Target, a trafficking protein particle complex subunit: MSSYYFAIVGATDNPIYETEIIPSSRSSALVDSNRQRDEHKHLNQFIIHAALDVVEEYQWNTTAMYLKSIDRFNEFYVSCFVTAGNVKFMLLHDQKSEDSIKQFFTEVYELYVKILMNPFYEKNSTITNPSFDNRIKLAARRFL

Starting nanobody binder, numbered sequentially: EVQLVESGGGLVQAGGSLRLSCVASGIDLEKNIMAWYRQPPGNERDWVATIYRKYTDYADSVKGRFTVSRDNAKNTLYLQMNSLEPEDTATYYCWDYNSKIWGQGTLVTVSS

Here is the predicted structure of the unmutated complex.
């Protein structure tokens, strides 16, 4: 069963946040077993990590934050949004609508900025806030 | 058509070494996530190692002993297994995540 994978990667390529996203067009009842889920998460991390090398090359060619699709794996694409602080939003997906992906990243950016406004949040650290996680998942359901 | 054919298995004494090969056709190994799995007799199939582009990772039980590699010219995936232990006895499979295709497996038996 295919699902999307979303990650926020810090300025030193450290993981800040990650989640599996099941697009609303695909049934959640088809989620893989725990063993296959562990293998699936491991592989998604490889795809995202390899794509970060491509993001670095792409950044020299544009000033835009939304980089669109920067890498491909089979029928899946990796789209990227880079903040001024070099935090990367990475989405592994097969979404056909470029506008849907851009809307999702824009919503995530607004949510991320609110996290940065918290004086107790250490920049580039892991985000474990359940409200943030819920908001990301709601944004994914709305736009993806 | 994607095909994966493992070879190089056999009987080896504990502490010994083997190199497994997986010859691929119908895919480009350089572009794919490739992995080795093993199935001990009577047990479930366990992940061993993964390779994608320049990145590799290993199960804790084999780190420092096993090395996964790829020869792009031969379109062949390798697993170098050193310091083999009896618990490494299993049928070893190569797996292509992109196509979801498994090889037929090659048996490794490590005797004490």
């Amino acid at each position: 069963m295919s699902s999307y994978y979303f990650a926020i990667v810090g300025a030193t390529d450290n993981p800040i946040y990650e989640t599996e996203i099941i697009p609303s067009s695909r049934s959640s009842a088809l989620v893989d077993s725990n063993r296959q889920r562990d293998e699936h998460k491991h592989l998604n991390q490889f795809i995202i990590h390899a794509a970060l090398d491509v993001v670095e090359e792409y950044q020299w060619n544009t000033t835009a934050m939304y980089l669109k699709s920067i890498d491909r794996f089979n029928e899946f694409y990796v789209s990227c949004f880079v903040t001024a602080g070099n935090v990367k939003f990475m989405l592994l997906h097969d979404q056909k609508s470029e506008d849907s992906i851009k809307q999702f990243f824009t919503e995530v950016y607004e949510l991320y900025v609110k996290i940065l406004m918290n004086p107790f949040y250490e920049k580039n650290s892991t985000i474990t806030n359940p409200s943030f996680d819920n908001r990301i998942k709601l944004a994914a359901r709305r736009f993806l | 058509e994607v095909q994966l054919v493992e070879s190089g298995g056999g009987l080896v004494q504990a502490g010994g070494s083997l190199r497994l090969s997986c010859v691929a056709s119908g895919i480009d190994l350089e572009k794919n996530i490739m992995a080795w799995y093993r199935q001990p007799p009577g047990n479930e199939r366990d992940w061993v190692a993964t390779i994608y582009r320049k990145y590799t990772d290993y199960a804790d039980s084999v780190k420092g002993r096993f090395t996964v590699s790829r020869d792009n010219a031969k379109n062949t995936l390798y697993l170098q297994m050193n310091s083999l232990e009896p618990e490494d006895t299993a049928t070893y499979y190569c797996w292509d995540y992109n196509s979801k295709i498994w090889g037929q497996g090659t048996l490794v038996t490590v005797s004490s």

All structures and binding outcomes here come from computation rather than experiment.

## Variant 1

Against the starting design, Lys54 to Arg in the binder's CDR2 is predicted to give a better binder. The starting design has no reliable placement on the target, whereas the variant docks with Arg54 in a salt bridge to target Asp53. Arginine's broad guanidinium group may pair with this carboxylate more readily than lysine's amine. This variant becomes the working design.

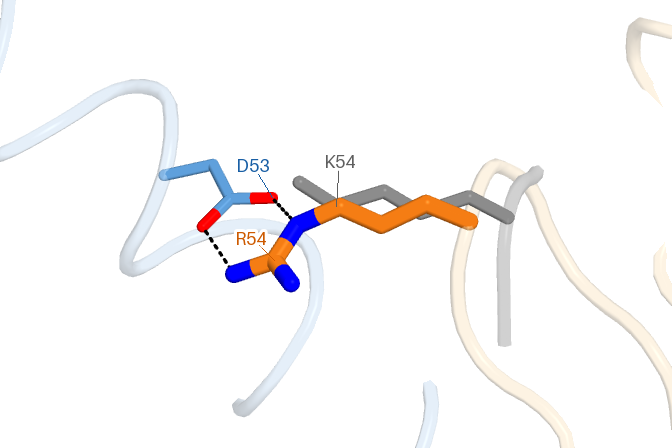
Binder Lys54 (gray) to Arg (orange), with target Asp53 (blue). Here and below, any dashes link polar atoms that lie close in one sampled model; the text follows the consensus of the predictions, so the two can differ.

## Variant 2

Arg53 to His, in CDR2, greatly weakens the predicted interaction. Binder Arg53 forms a salt bridge with target Asp71, and with histidine no dependable complex emerges. Shorter and mostly neutral, histidine probably cannot replace that charge pair. Arg53 stays.

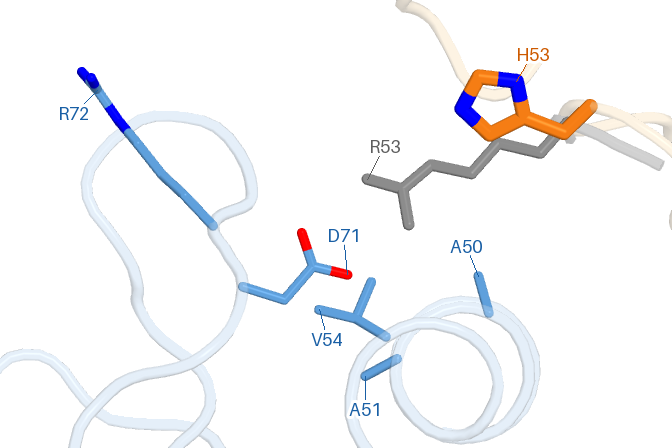
Binder Arg53 to His, overlaid on the earlier pose, near target Val54, Asp71 and Arg72.

## Variant 3

Tyr97 to Lys, in CDR3, is computed to be strongly affinity-reducing. Binder Tyr97 rests against target Leu43, while the lysine variant has no clear binding mode. A charged, flexible side chain is likely a poor partner for leucine, and Tyr97 is kept.

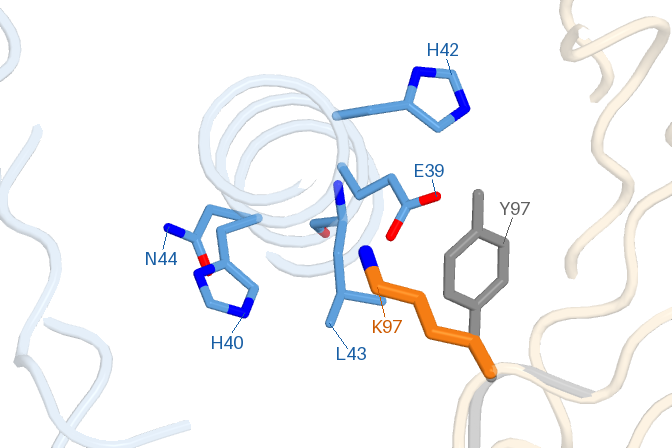
Binder Tyr97 to Lys, overlaid on the earlier pose, near target Glu39, His42 and Leu43.

## Variant 4

Introduced into the working design, Tyr97 to Leu produces a large loss in predicted binding. Leucine could in principle preserve the nonpolar contact with target Leu43, yet the binder's placement becomes uncertain. Hydrophobicity alone appears insufficient, and the change is dropped.

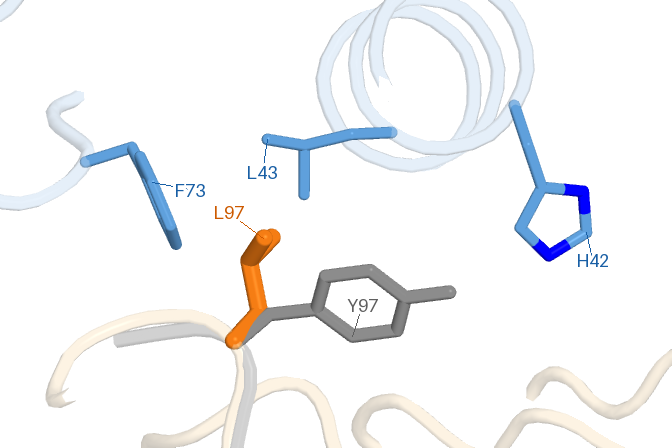
Binder Tyr97 to Leu, overlaid on the earlier pose, near target His42, Leu43 and Phe73.

## Variant 5

Thr50 to Asn, in CDR2, is predicted to leave a far poorer binder. Binder Thr50 hydrogen-bonds to target His42 and touches target Phe46; with asparagine, the complex is poorly defined. Threonine's hydroxyl and methyl groups may suit this mixed site better than an amide, and Thr50 remains.

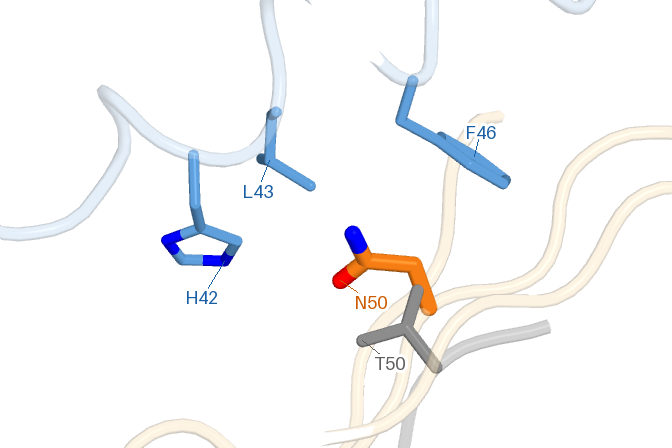
Binder Thr50 to Asn, with target His42, Leu43 and Phe46.

## Variant 6

Asn98 to His, in CDR3, sharply weakens the modelled interaction. Binder Asn98 lies against target Phe73 and Asn74 and hydrogen-bonds to the latter, including through the backbone. The variant cannot be placed reliably, perhaps because the bulkier ring disturbs this close fit. Asn98 is retained.

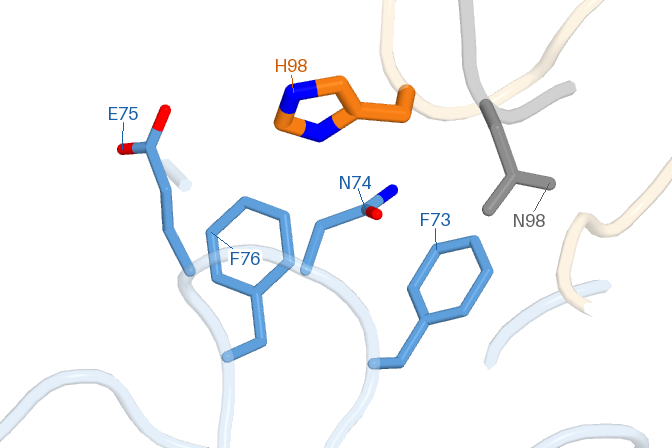
Binder Asn98 to His, with target Phe73, Asn74, Glu75 and Phe76.

## Variant 7

Tyr55 to Lys, in CDR2, is predicted to reduce affinity greatly. Binder Tyr55 spans target Phe46, His49, Ala50 and Asp53 and hydrogen-bonds to that aspartate. Lysine yields no settled complex, which suggests that a positive charge alone cannot replace these contacts. The working design is unchanged.

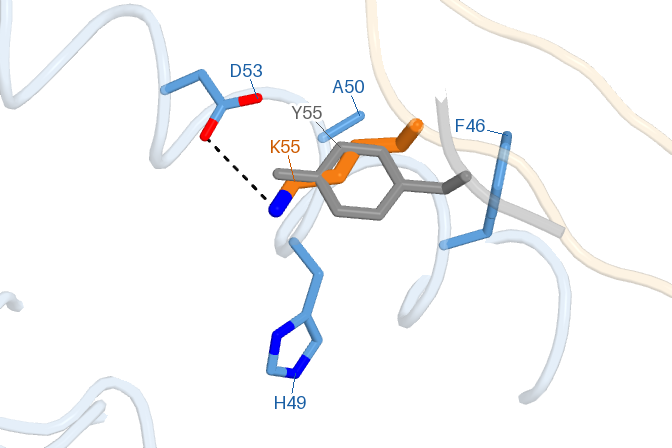
Binder Tyr55 to Lys, with target Phe46, His49, Ala50 and Asp53.

## Variant 8

In the working design, Tyr97 to Gln produces a steep fall in expected binding. The docked arrangement, with tyrosine against target Leu43, gives way to an uncertain one. Charged, aliphatic and polar replacements all fare badly, so the size and flat shape of tyrosine probably matter. Tyr97 stays.

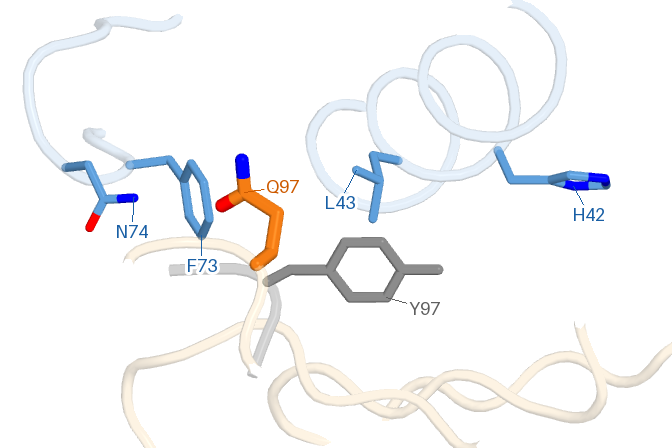
Binder Tyr97 to Gln, with target His42, Leu43, Phe73 and Asn74.

## Variant 9

Against the working design, Tyr55 to Ser is predicted to make a much poorer binder. No convincing placement remains. Serine keeps a hydroxyl but is probably too short to reach target Asp53 or cover the neighbouring helix surface as tyrosine does. The change is discarded.

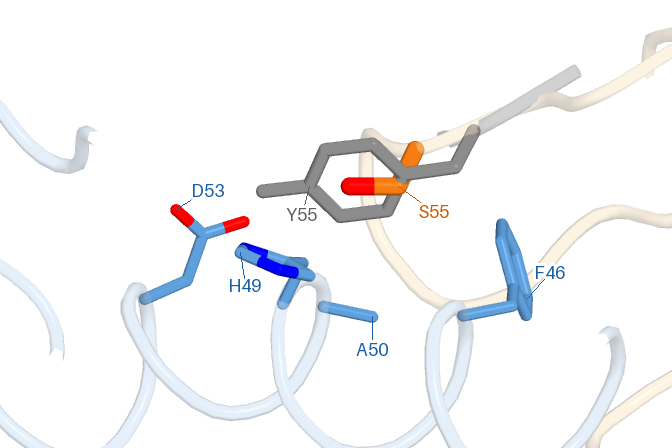
Binder Tyr55 to Ser, with target Phe46, His49, Ala50 and Asp53.

## Variant 10

Lys100 to Arg, in CDR3, weakens the predicted interaction. Neither side chain touches the target consistently. Elsewhere, binder Asn98 loses its backbone hydrogen bond to target Asn74, while binder Tyr52 gains contact with target Ile47 and binder Tyr55 gains a hydrogen bond to the backbone of target His49. These mixed shifts do not clearly explain the result. Lys100 is kept.

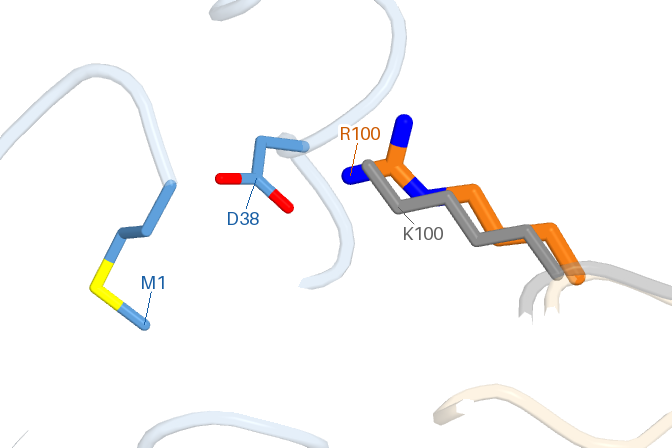
Binder Lys100 to Arg, with target Met1 and Asp38.

## Variant 11

Tyr55 to Asp is modelled as strongly affinity-reducing. The binder no longer adopts a well-defined position. Aspartate removes the surface that tyrosine lays along the helix and would put a negative charge near target Asp53, where repulsion is likely. The change is not carried forward.

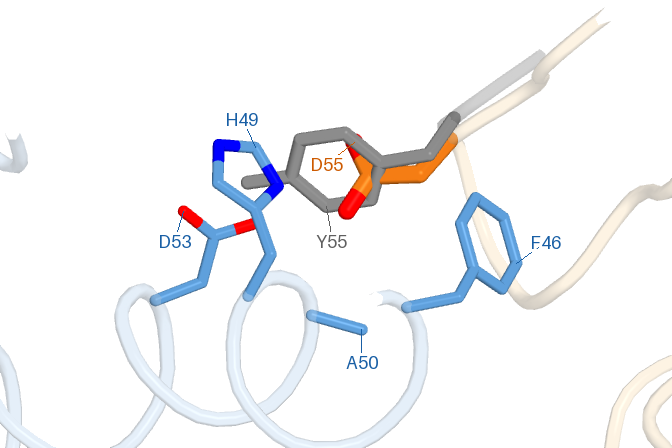
Binder Tyr55 to Asp, with target Phe46, His49, Ala50 and Asp53.

## Variant 12

Introduced into the working design, Tyr55 to Phe produces a loss in predicted binding. The ring still covers target Phe46, His49, Ala50 and Asp53, but the hydrogen bond to Asp53 disappears with the hydroxyl. Since the loss occurs despite a new contact between binder Tyr97 and target Phe73, that polar link appears valuable. The change is set aside.

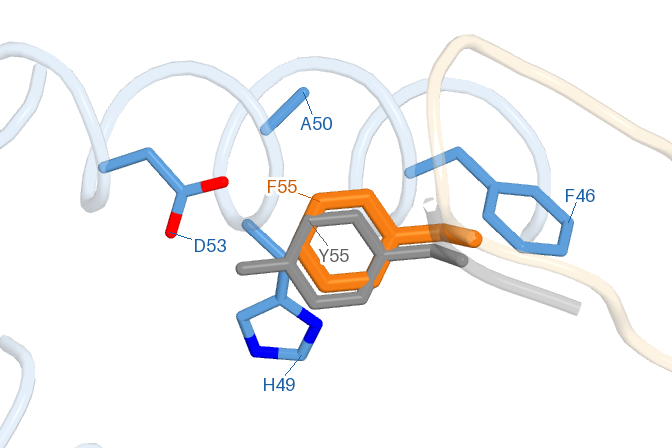
Binder Tyr55 to Phe, with target Phe46, His49, Ala50 and Asp53.

## Variant 13

Asp57 to Phe, in CDR2, is predicted to give a far better binder. Aspartate touches target His42 and Phe46, whereas phenylalanine lies against target Phe46 and His49. A ring plausibly suits this aromatic patch better than a carboxylate, which is costly to shield from water.

Other shifts may contribute. Binder Ile33 and Trp47 gain contact with target Phe46, and binder Tyr37 with target Glu39. Binder Ile33 leaves target Leu43 and Ile47, and binder Tyr52 leaves target Phe46. The working design now carries Arg54 and Phe57.

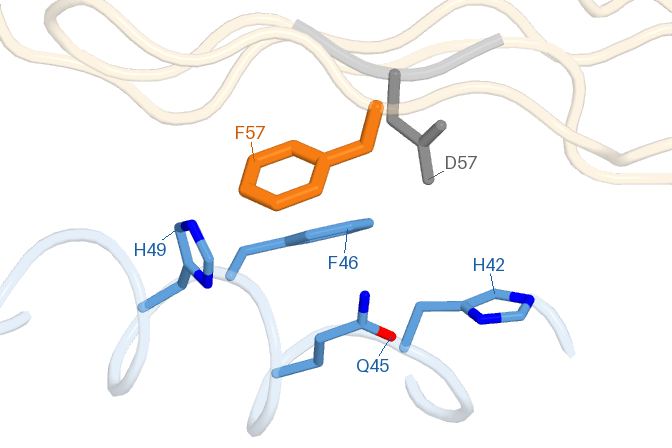
Binder Asp57 to Phe, with target His42, Gln45, Phe46 and His49.

## Variant 14

Ile33 to Ala, in CDR1, leaves the predicted interaction about the same. Isoleucine touches target Phe46 and Phe73, while alanine reaches only Phe73. Binder Tyr52 gains contact with target Phe73, which may offset the loss. The working design keeps Ile33.

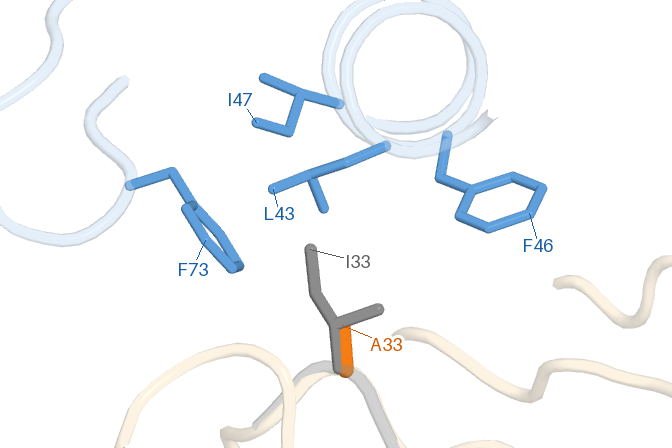
Binder Ile33 to Ala, with target Leu43, Phe46, Ile47 and Phe73.

## Variant 15

Phe57 to Leu is computed to lower affinity sharply. Binder Phe57 sits against target Phe46 and His49, but the leucine variant does not dock reliably. This patch seems to favor a flat aromatic face over a branched hydrophobic group. Phe57 remains.

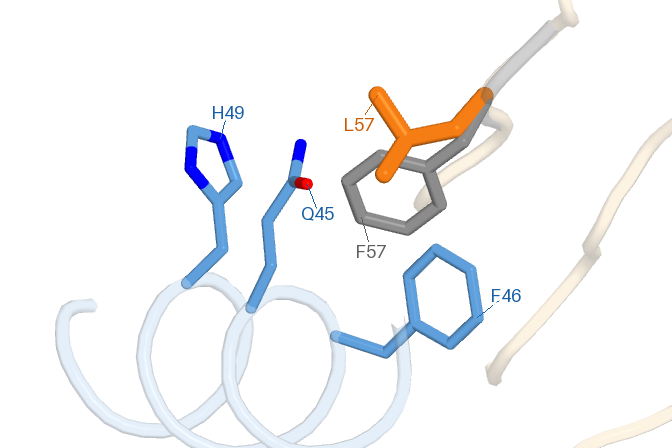
Binder Phe57 to Leu, overlaid on the earlier pose, near target Gln45, Phe46 and His49.

## Variant 16

Introduced into the working design, Tyr55 to Arg produces a gain in predicted binding. Tyrosine here touches target His49, Ala50 and Asp53 and hydrogen-bonds to Asp53. Arginine keeps contact with target His49, hydrogen-bonds to its backbone, and forms salt bridges with target Asp13 and Asp53. Binder Arg54 also settles against target Asp53, while binder Asn98 loses a hydrogen bond to target Asn74.

Arginine's reach and multiple hydrogen-bond donors may explain its contrast with lysine, although lysine was tried before Phe57 was present. The change is kept.

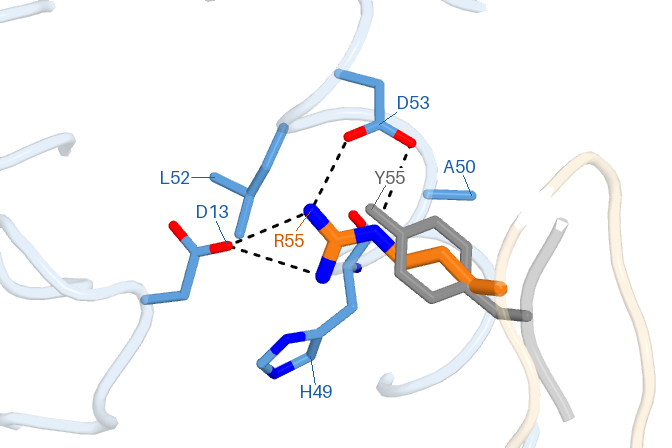
Binder Tyr55 to Arg, with target Asp13, His49 and Asp53.

## What the target favors

The best design combines Lys54 to Arg, Tyr55 to Arg and Asp57 to Phe. It has a confidently modelled interface and is predicted to bind far better than the starting design.

Final sequence: EVQLVESGGGLVQAGGSLRLSCVASGIDLEKNIMAWYRQPPGNERDWVATIYRRRTFYADSVKGRFTVSRDNAKNTLYLQMNSLEPEDTATYYCWDYNSKIWGQGTLVTVSS

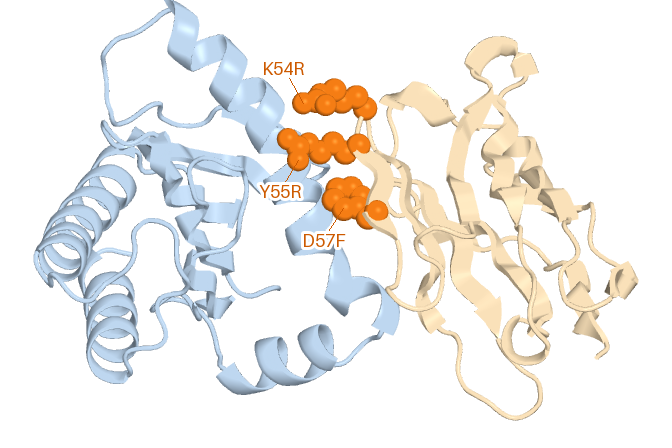
The final complex, with the target pale blue, the binder pale orange and the changed side chains as orange spheres.

The predictions favor a CDR2 that meets the target's acidic residues with arginines: binder Arg53 pairs with target Asp71, binder Arg54 with target Asp53, and binder Arg55 with target Asp13 and Asp53. Position 55 appears to need both reach and hydrogen-bond donation.

They also favor aromatic side chains along the target helix. Binder Phe57 covers target Phe46 and His49, and binder Tyr97 covers target Glu39, Leu43 and Phe46. Binder Trp47 and Trp95 add contacts, though neither is varied. Compact polar residues suit two other binder sites, Thr50 beside target Phe46 and Asn98 at target Phe73 and Asn74, while position 33 tolerates alanine.

On the same predictions, a binder should avoid histidine at 53 or 98, asparagine at 50, aspartate or leucine at 57, and lysine, leucine or glutamine at 97. At 55, lysine, serine and aspartate are strongly disfavored, and phenylalanine less so. Binder Lys100 ends up near the like charge of target Arg37, but arginine, the only replacement tried there, is predicted to weaken binding.